Student: The target is a thioredoxin (thiol reductase) from unclassified Halobacteriales: MSVRLKDFYADWCGPCKTQDPILEEVEEDWEAVEFQKVNVDEQQETANEYQVRSLPTLVVENDEGVVERFIGVTQRDDIETALERASA

The starting minibinder is: PPDFEEKIDKNPEFYMDLAYNLLREQGDPLLRELEEIARIGDEEEKRRRRKELFRRFYEKYGMY

Here is the predicted structure of the unmutated complex.
């Protein structure tokens, strides 16, 4: 099962900077997951495809589709729970 | 800040939605000015006010 986490952000988004170190810690423990950063200023089509209208937004998905969607700064425990579900 | 004025002109509703949701989450009174701008009938004034609001938004919530 291919598990991906999309991190929708913008350079002008202050709360997105709060999210960054949290994701870096999760990434260290979840090497099988592909962490993808999506800059909404550069990839507006992707942001629209995922209906992203709030930042930061995290989308956890696998080969079956979207598993979980988080709006706003999201803590490690919630992210890891979604990654476990996506991996199952 | 980057060239946000050009980006806002190309997709104004996208950027105003992003600002709206962040201002609401922060409880920022600037949200009222964004709502006032939405009611402006004159498109030239509306476009100008959106850019001014986003610049202030960026200065406050951008971390650079």
């Amino acid at each position: 099962m291919s598990v991906r986490l999309k991190d929708f952000y913008a350079d002008w988004c202050g709360p997105c900077k709060t999210q960054d170190p949290i994701l870096e810690e999760v990434e260290e423990d979840w090497e099988a997951v592909e962490f993808q950063k999506v800059n909404v200023d550069e990839q507006q089509e992707t942001a629209n495809e995922y209906q992203v209208r709030s930042l930061p937004t995290l989308v956890v998905e696998n080969d079956e589709g979207v598993v979980e969607r988080f709006i706003g700064v999201t803590q490690r425990d919630d992210i890891e729970t979604a990654l476990e579900r996506a991996s199952a | 800040p980057p060239d946000f004025e050009e980006k806002i002109d190309k997709n104004p509703e996208f950027y105003m939605d992003l600002a709206y949701n962040l201002l609401r989450e922060q409880g920022d009174p600037l949200l009222r000015e964004l709502e006032e701008i939405a009611r402006i009938g004159d498109e030239e004034e509306k476009r100008r006010r959106r850019k001014e609001l986003f610049r202030r938004f960026y200065e406050k919530y951008g971390m650079y």

Where is the site?

Tutor: It spans the target's loop residues Trp12, Cys13, Val40, Asp41 and Val52 through Leu55, plus helical Gly14, Pro15, Lys17, Gln44, Ala47 and Asn48. The starting binder has no reliable placement on the target. All structures and binding effects here are computed estimates, untested by experiment.

Student: The first step changes binder tyrosine 15, in helix 2, to arginine. What happens?

Tutor: That is predicted to diminish binding. A flexible cation replaces an aromatic ring, but neither version docks convincingly, so contacts cannot tell us why.

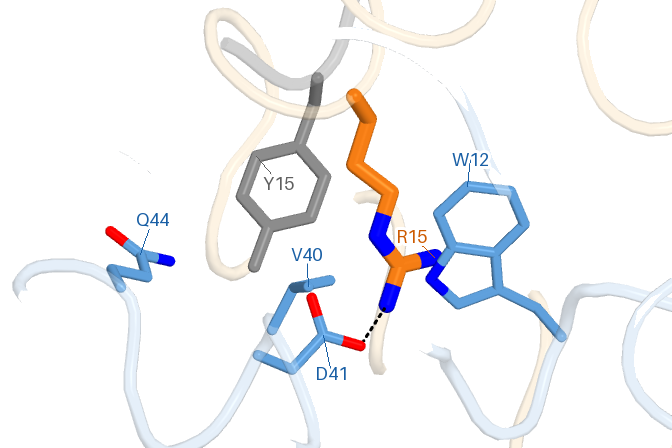
Tyrosine 15 to arginine near target Trp12, Val40, Asp41 and Gln44, with the old side chain gray, the new one orange and target residues blue. These views use one predicted model apiece and draw its polar contacts as dashes; the text goes by what most predictions agree on, which may be fewer bonds.

Student: What about lysine 7 to arginine, in helix 1?

Tutor: The prediction is essentially unchanged. The positive charge is preserved and the placement stays uncertain, so we keep the starting sequence as the working design.

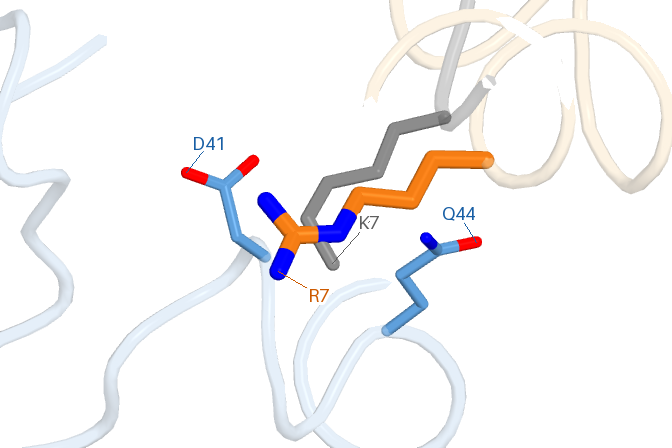
Lysine 7 to arginine, with target Asp41 and Gln44.

Student: And tyrosine 15 to histidine?

Tutor: It comes out behind in the prediction, still without a settled pose. Since arginine also falls short, tyrosine's larger ring or its hydroxyl may matter.

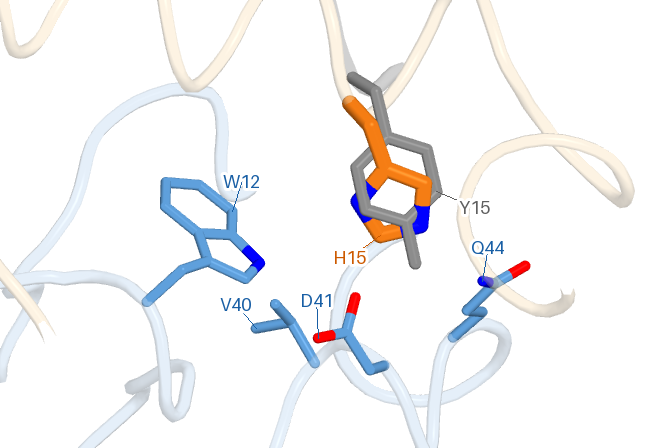
Tyrosine 15 to histidine, with target Trp12, Val40, Asp41 and Gln44.

Student: Next come aspartate 17 to asparagine, asparagine 21 to aspartate and leucine 22 to tyrosine in helix 2, with tyrosine 58 to tryptophan in helix 4.

Tutor: The set underperforms in silico. It moves a negative charge and adds aromatic bulk, but with no dependable interface, no single mutation can be blamed.

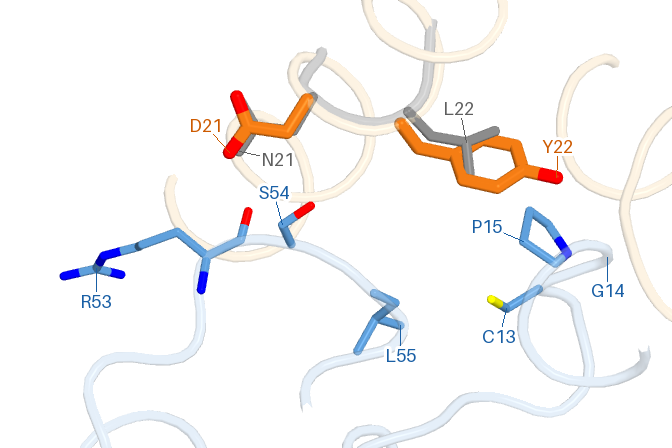
Asparagine 21 to aspartate and leucine 22 to tyrosine, with target Cys13 through Pro15 and Arg53 through Leu55.

Student: Suppose we change phenylalanine 14 to methionine and leucine 18 to tryptophan in helix 2, plus phenylalanine 54 to asparagine and phenylalanine 57 to aspartate in helix 4?

Tutor: Together they are predicted to diminish binding. Polar groups in place of helix 4's rings might disturb hydrophobic packing, though the docking remains too uncertain to say.

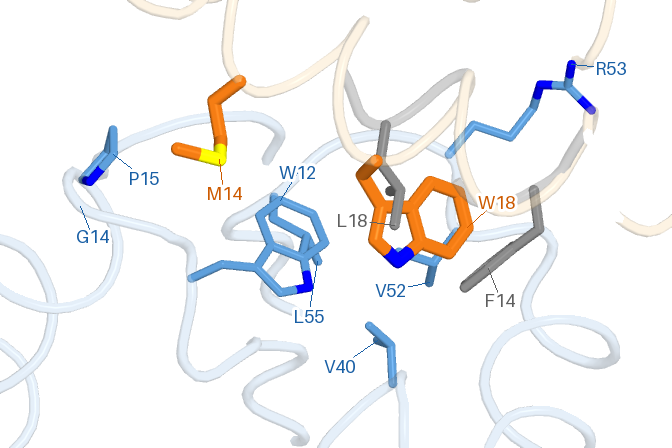
Leucine 18 to tryptophan and phenylalanine 14 to methionine, with target residues including Trp12, Val40 and Arg53.

Student: How does glutamate 25 to methionine, in helix 2, fare?

Tutor: It comes out about level in the prediction. Exchanging this charge for a hydrophobic chain leaves the binder unplaced, and we keep glutamate.

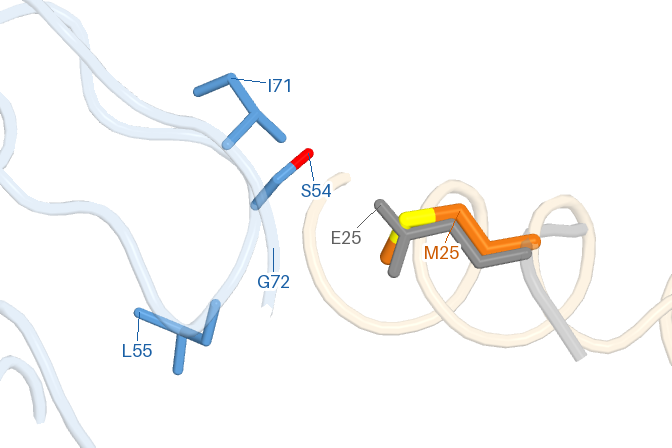
Glutamate 25 to methionine, with target Ser54, Leu55, Ile71 and Gly72.

Student: Now tyrosine 15 to lysine, phenylalanine 54 to tyrosine, phenylalanine 57 to isoleucine and, in the terminal loop, tyrosine 64 to tryptophan?

Tutor: This combination underperforms in silico, with no trustworthy contacts to interpret. It fits the earlier losses on replacing Tyr15, but the other mutations could equally be responsible.

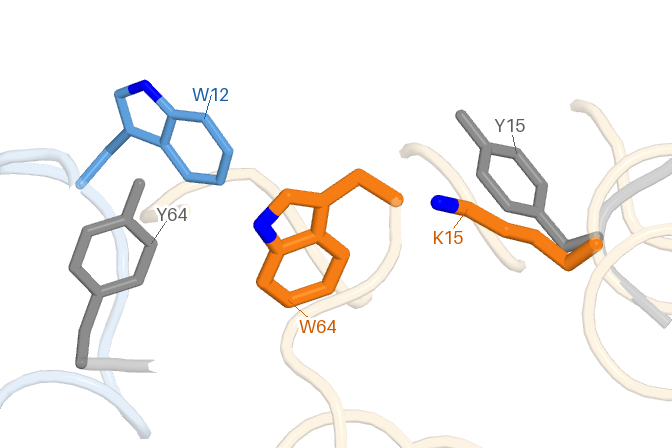
Tyrosine 64 to tryptophan and tyrosine 15 to lysine near target Trp12, with the old binder laid onto the new pose.

Student: What about aspartate 17 to phenylalanine and tyrosine 64 to asparagine, with tyrosine 61 to glutamine and glycine 62 to phenylalanine in helix 4?

Tutor: Predicted binding hardly moves. Redistributing the aromatic rings yields no definite pose, so this says little about each position. The starting sequence remains the working design.

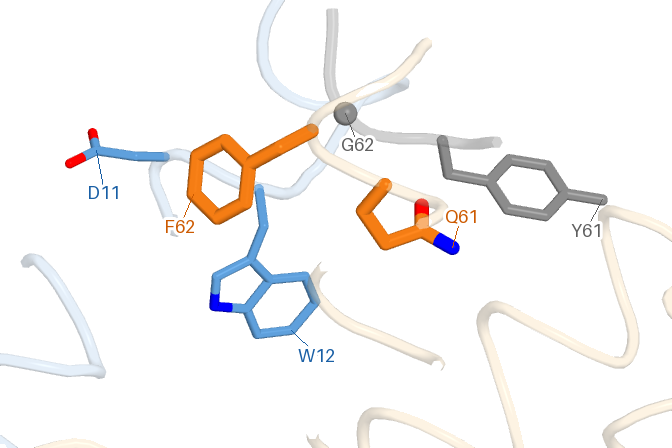
Tyrosine 61 to glutamine and glycine 62 to phenylalanine, with target Asp11 and Trp12.

Student: And leucine 18 to phenylalanine alone?

Tutor: That is predicted to boost binding greatly. With leucine the binder has no clear position, whereas Phe18 nestles against target Trp12, Val40 and Val52 through Leu55. Its broad, flat ring probably fills a largely hydrophobic hollow between these loops, anchoring helix 2. This becomes the working design.

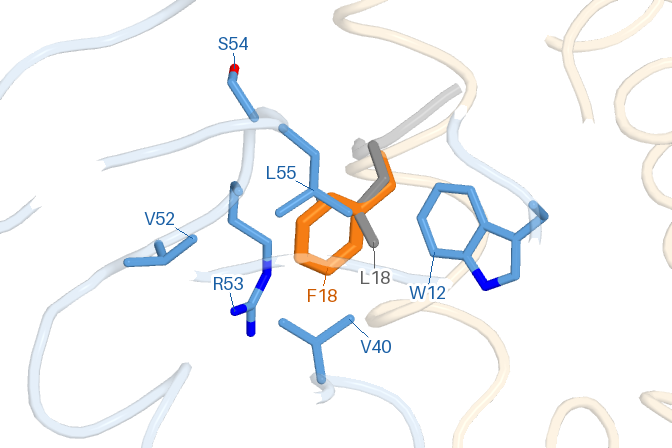
Leucine 18 to phenylalanine, with target Trp12, Val40 and Val52 through Leu55.

Student: With that in place, what does leucine 22 to glycine do?

Tutor: It comes out ahead in the prediction, and we keep it. Neither residue makes lasting contact with the target, and elsewhere binder Met63 loses its contact with target Asp11. The contacts do not explain the gain, which is notable because glycine usually destabilizes helices.

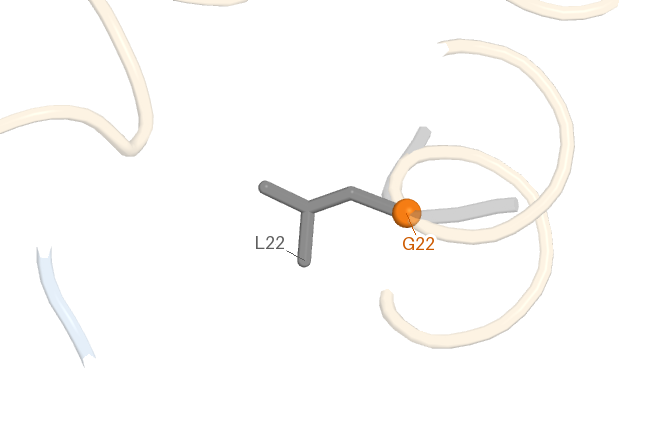
Leucine 22 to glycine, with no target residue close enough to draw.

Student: Next are lysine 7 to arginine, phenylalanine 14 to aspartate, aspartate 17 to glutamate and phenylalanine 18 to threonine.

Tutor: They underperform badly in silico, and the defined pose disappears. In the working design, binder Lys7 rests against target Asp41, Asp17 forms a salt bridge with target Arg53, and Phe14 lies against target Val40, Gln44, Ala47 and Arg53. Replacing both Phe14 and the Phe18 anchor with small polar residues plausibly removes much of the buried surface, though this step isolates neither. We discard the set.

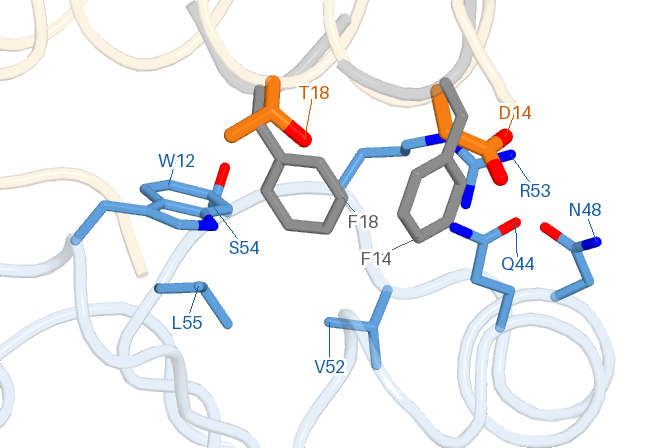
Phenylalanine 18 to threonine and phenylalanine 14 to aspartate, laid onto the earlier pose, with target residues including Trp12, Gln44 and Arg53.

Student: What about lysine 7 to leucine, glutamine 26 to leucine in helix 2, and glycine 62 to serine with methionine 63 to glutamine in helix 4?

Tutor: The group comes out far ahead in the prediction and becomes the working design. Gly62 only grazes target Trp12 through Gly14, but Ser62 sits against Trp12 and makes a backbone-to-backbone hydrogen bond with it. Leu7 contacts target Asp41 as lysine does, while positions 26 and 63 have no persistent target contact before or after.

Elsewhere, binder Tyr61 gains contact with target Trp12 and Cys13, and Phe14 reaches target Asn48, although Tyr15 leaves Trp12. Helix 4 seems better seated, but this step alone cannot assign credit.

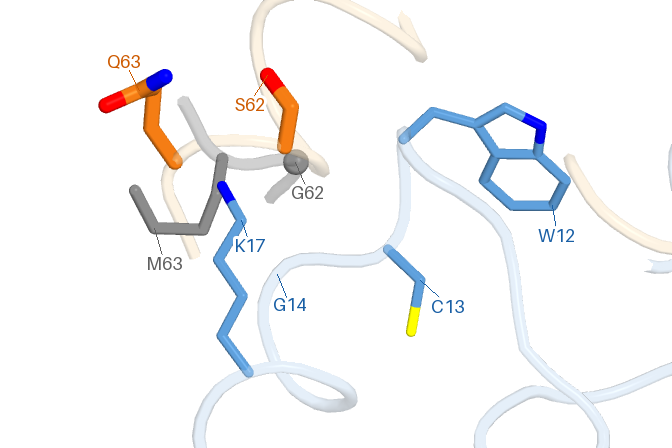
Glycine 62 to serine and methionine 63 to glutamine, with target Trp12, Cys13, Gly14 and Lys17.

Student: How about phenylalanine 18 to tryptophan?

Tutor: It is predicted to diminish binding sharply. Trp18 touches the same target residues as Phe18, yet binder Ser62 loses its backbone hydrogen bond to target Trp12. The larger ring may fit poorly and shift the binder, so the same neighbors need not mean the same fit.

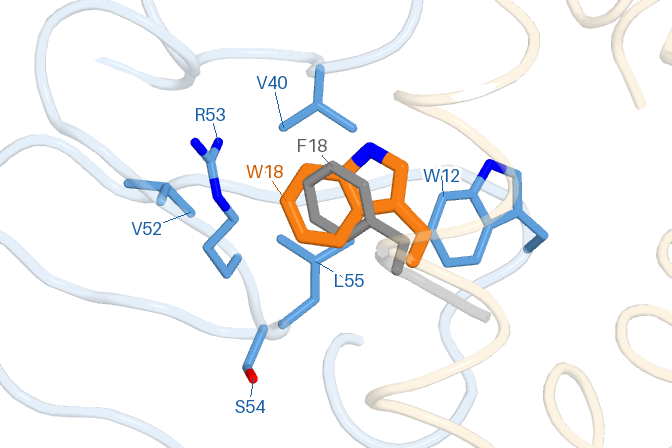
Phenylalanine 18 to tryptophan, with target Trp12, Val40 and Val52 through Leu55.

Student: And phenylalanine 18 to isoleucine, together with leucine 7 to lysine, leucine 26 to glutamine and serine 62 to glycine?

Tutor: That falls far behind in the prediction. Ile18 misses target Val40 and Val52, suggesting that a smaller, branched side chain underfills the hollow. Gly62 loses the hydrogen bond, Tyr61 leaves target Trp12, and Phe14 leaves target Gln44 and Asn48. Lys7 still meets target Asp41, and position 26 still has no stable contact. With three reversions included, isoleucine cannot take all the blame.

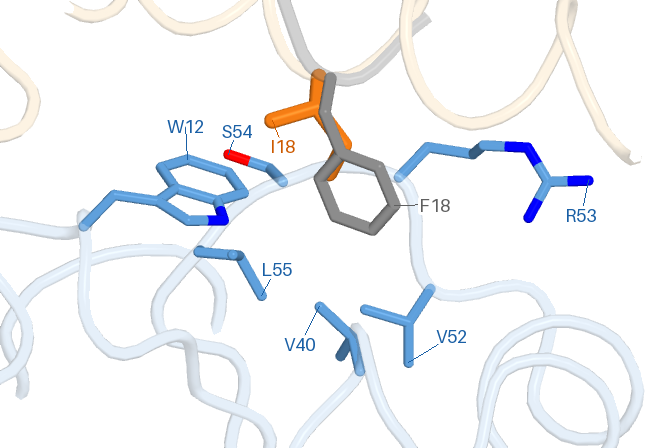
Phenylalanine 18 to isoleucine, with target Trp12, Val40 and Val52 through Leu55.

Student: What does phenylalanine 57 to leucine do?

Tutor: It underperforms by a wide margin in silico. Phe57 leans on target Trp12, whereas leucine makes no consistent target contact. Binder Phe54 and Tyr61 also lose Trp12, and Tyr61 loses target Cys13. The ring apparently supports a whole aromatic cluster, which hydrophobicity alone cannot do.

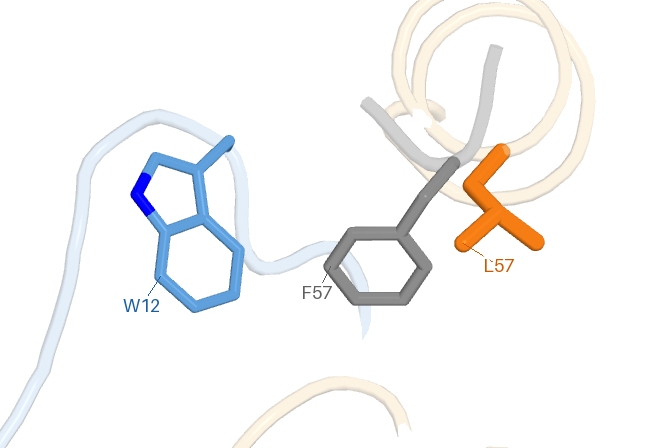
Phenylalanine 57 to leucine, with target Trp12.

Student: And serine 62 to glycine by itself?

Tutor: It is predicted to diminish binding, so serine stays. Glycine merely brushes target Trp12 and Gly14, giving up the close packing and the hydrogen bond. Because that bond uses backbone atoms, serine probably helps by restraining the local conformation. This supports a share for Ser62 in the earlier group's gain.

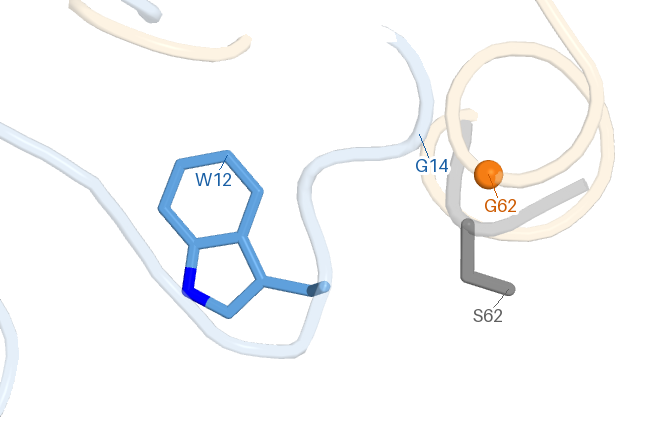
Serine 62 to glycine, with target Trp12 and Gly14.

Student: Which design is best overall?

Tutor: The working design carrying Leu7, Phe18, Gly22, Leu26, Ser62 and Gln63. It comes out far ahead of the start in the prediction, with a confidently modeled interface: PPDFEELIDKNPEFYMDFAYNGLRELGDPLLRELEEIARIGDEEEKRRRRKELFRRFYEKYSQY

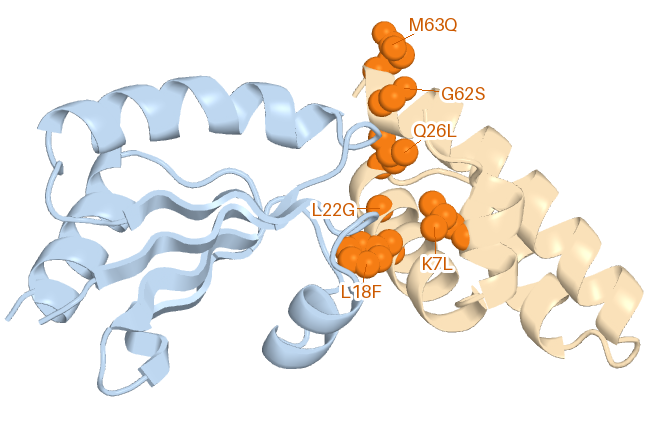
The final complex, with the target pale blue, the binder pale orange and side chains that differ from the start as orange spheres.

Student: So what does this target want from a binder?

Tutor: The predictions favor phenylalanine at binder position 18, between target Trp12, Val40 and Val52 through Leu55. They also favor aromatic rings around target Trp12, supplied by binder Phe4, Phe54, Phe57, Tyr58 and Tyr61, with Phe57 the one tested alone. Beside them, serine at 62 suits backbone bonding to Trp12, while Tyr61 bonds to the backbones of target Gly14 and Leu55.

Around that core, the model has binder Phe14 covering the target's Val40 to Asn48 patch, Tyr15 hydrogen bonding to target Asp41 and Gln44, and Asn11 bonding to Gln44. Binder Asp17 pairs with target Arg53, and Asn21 bonds to that arginine's backbone. Most of these lack individual tests.

The predictions argue against leucine or tryptophan at 18, leucine at 57, glycine at 62 and, less securely, arginine or histidine at 15. Above all, they favor well-fitted aromatic rings over extra bulk or hydrophobicity alone.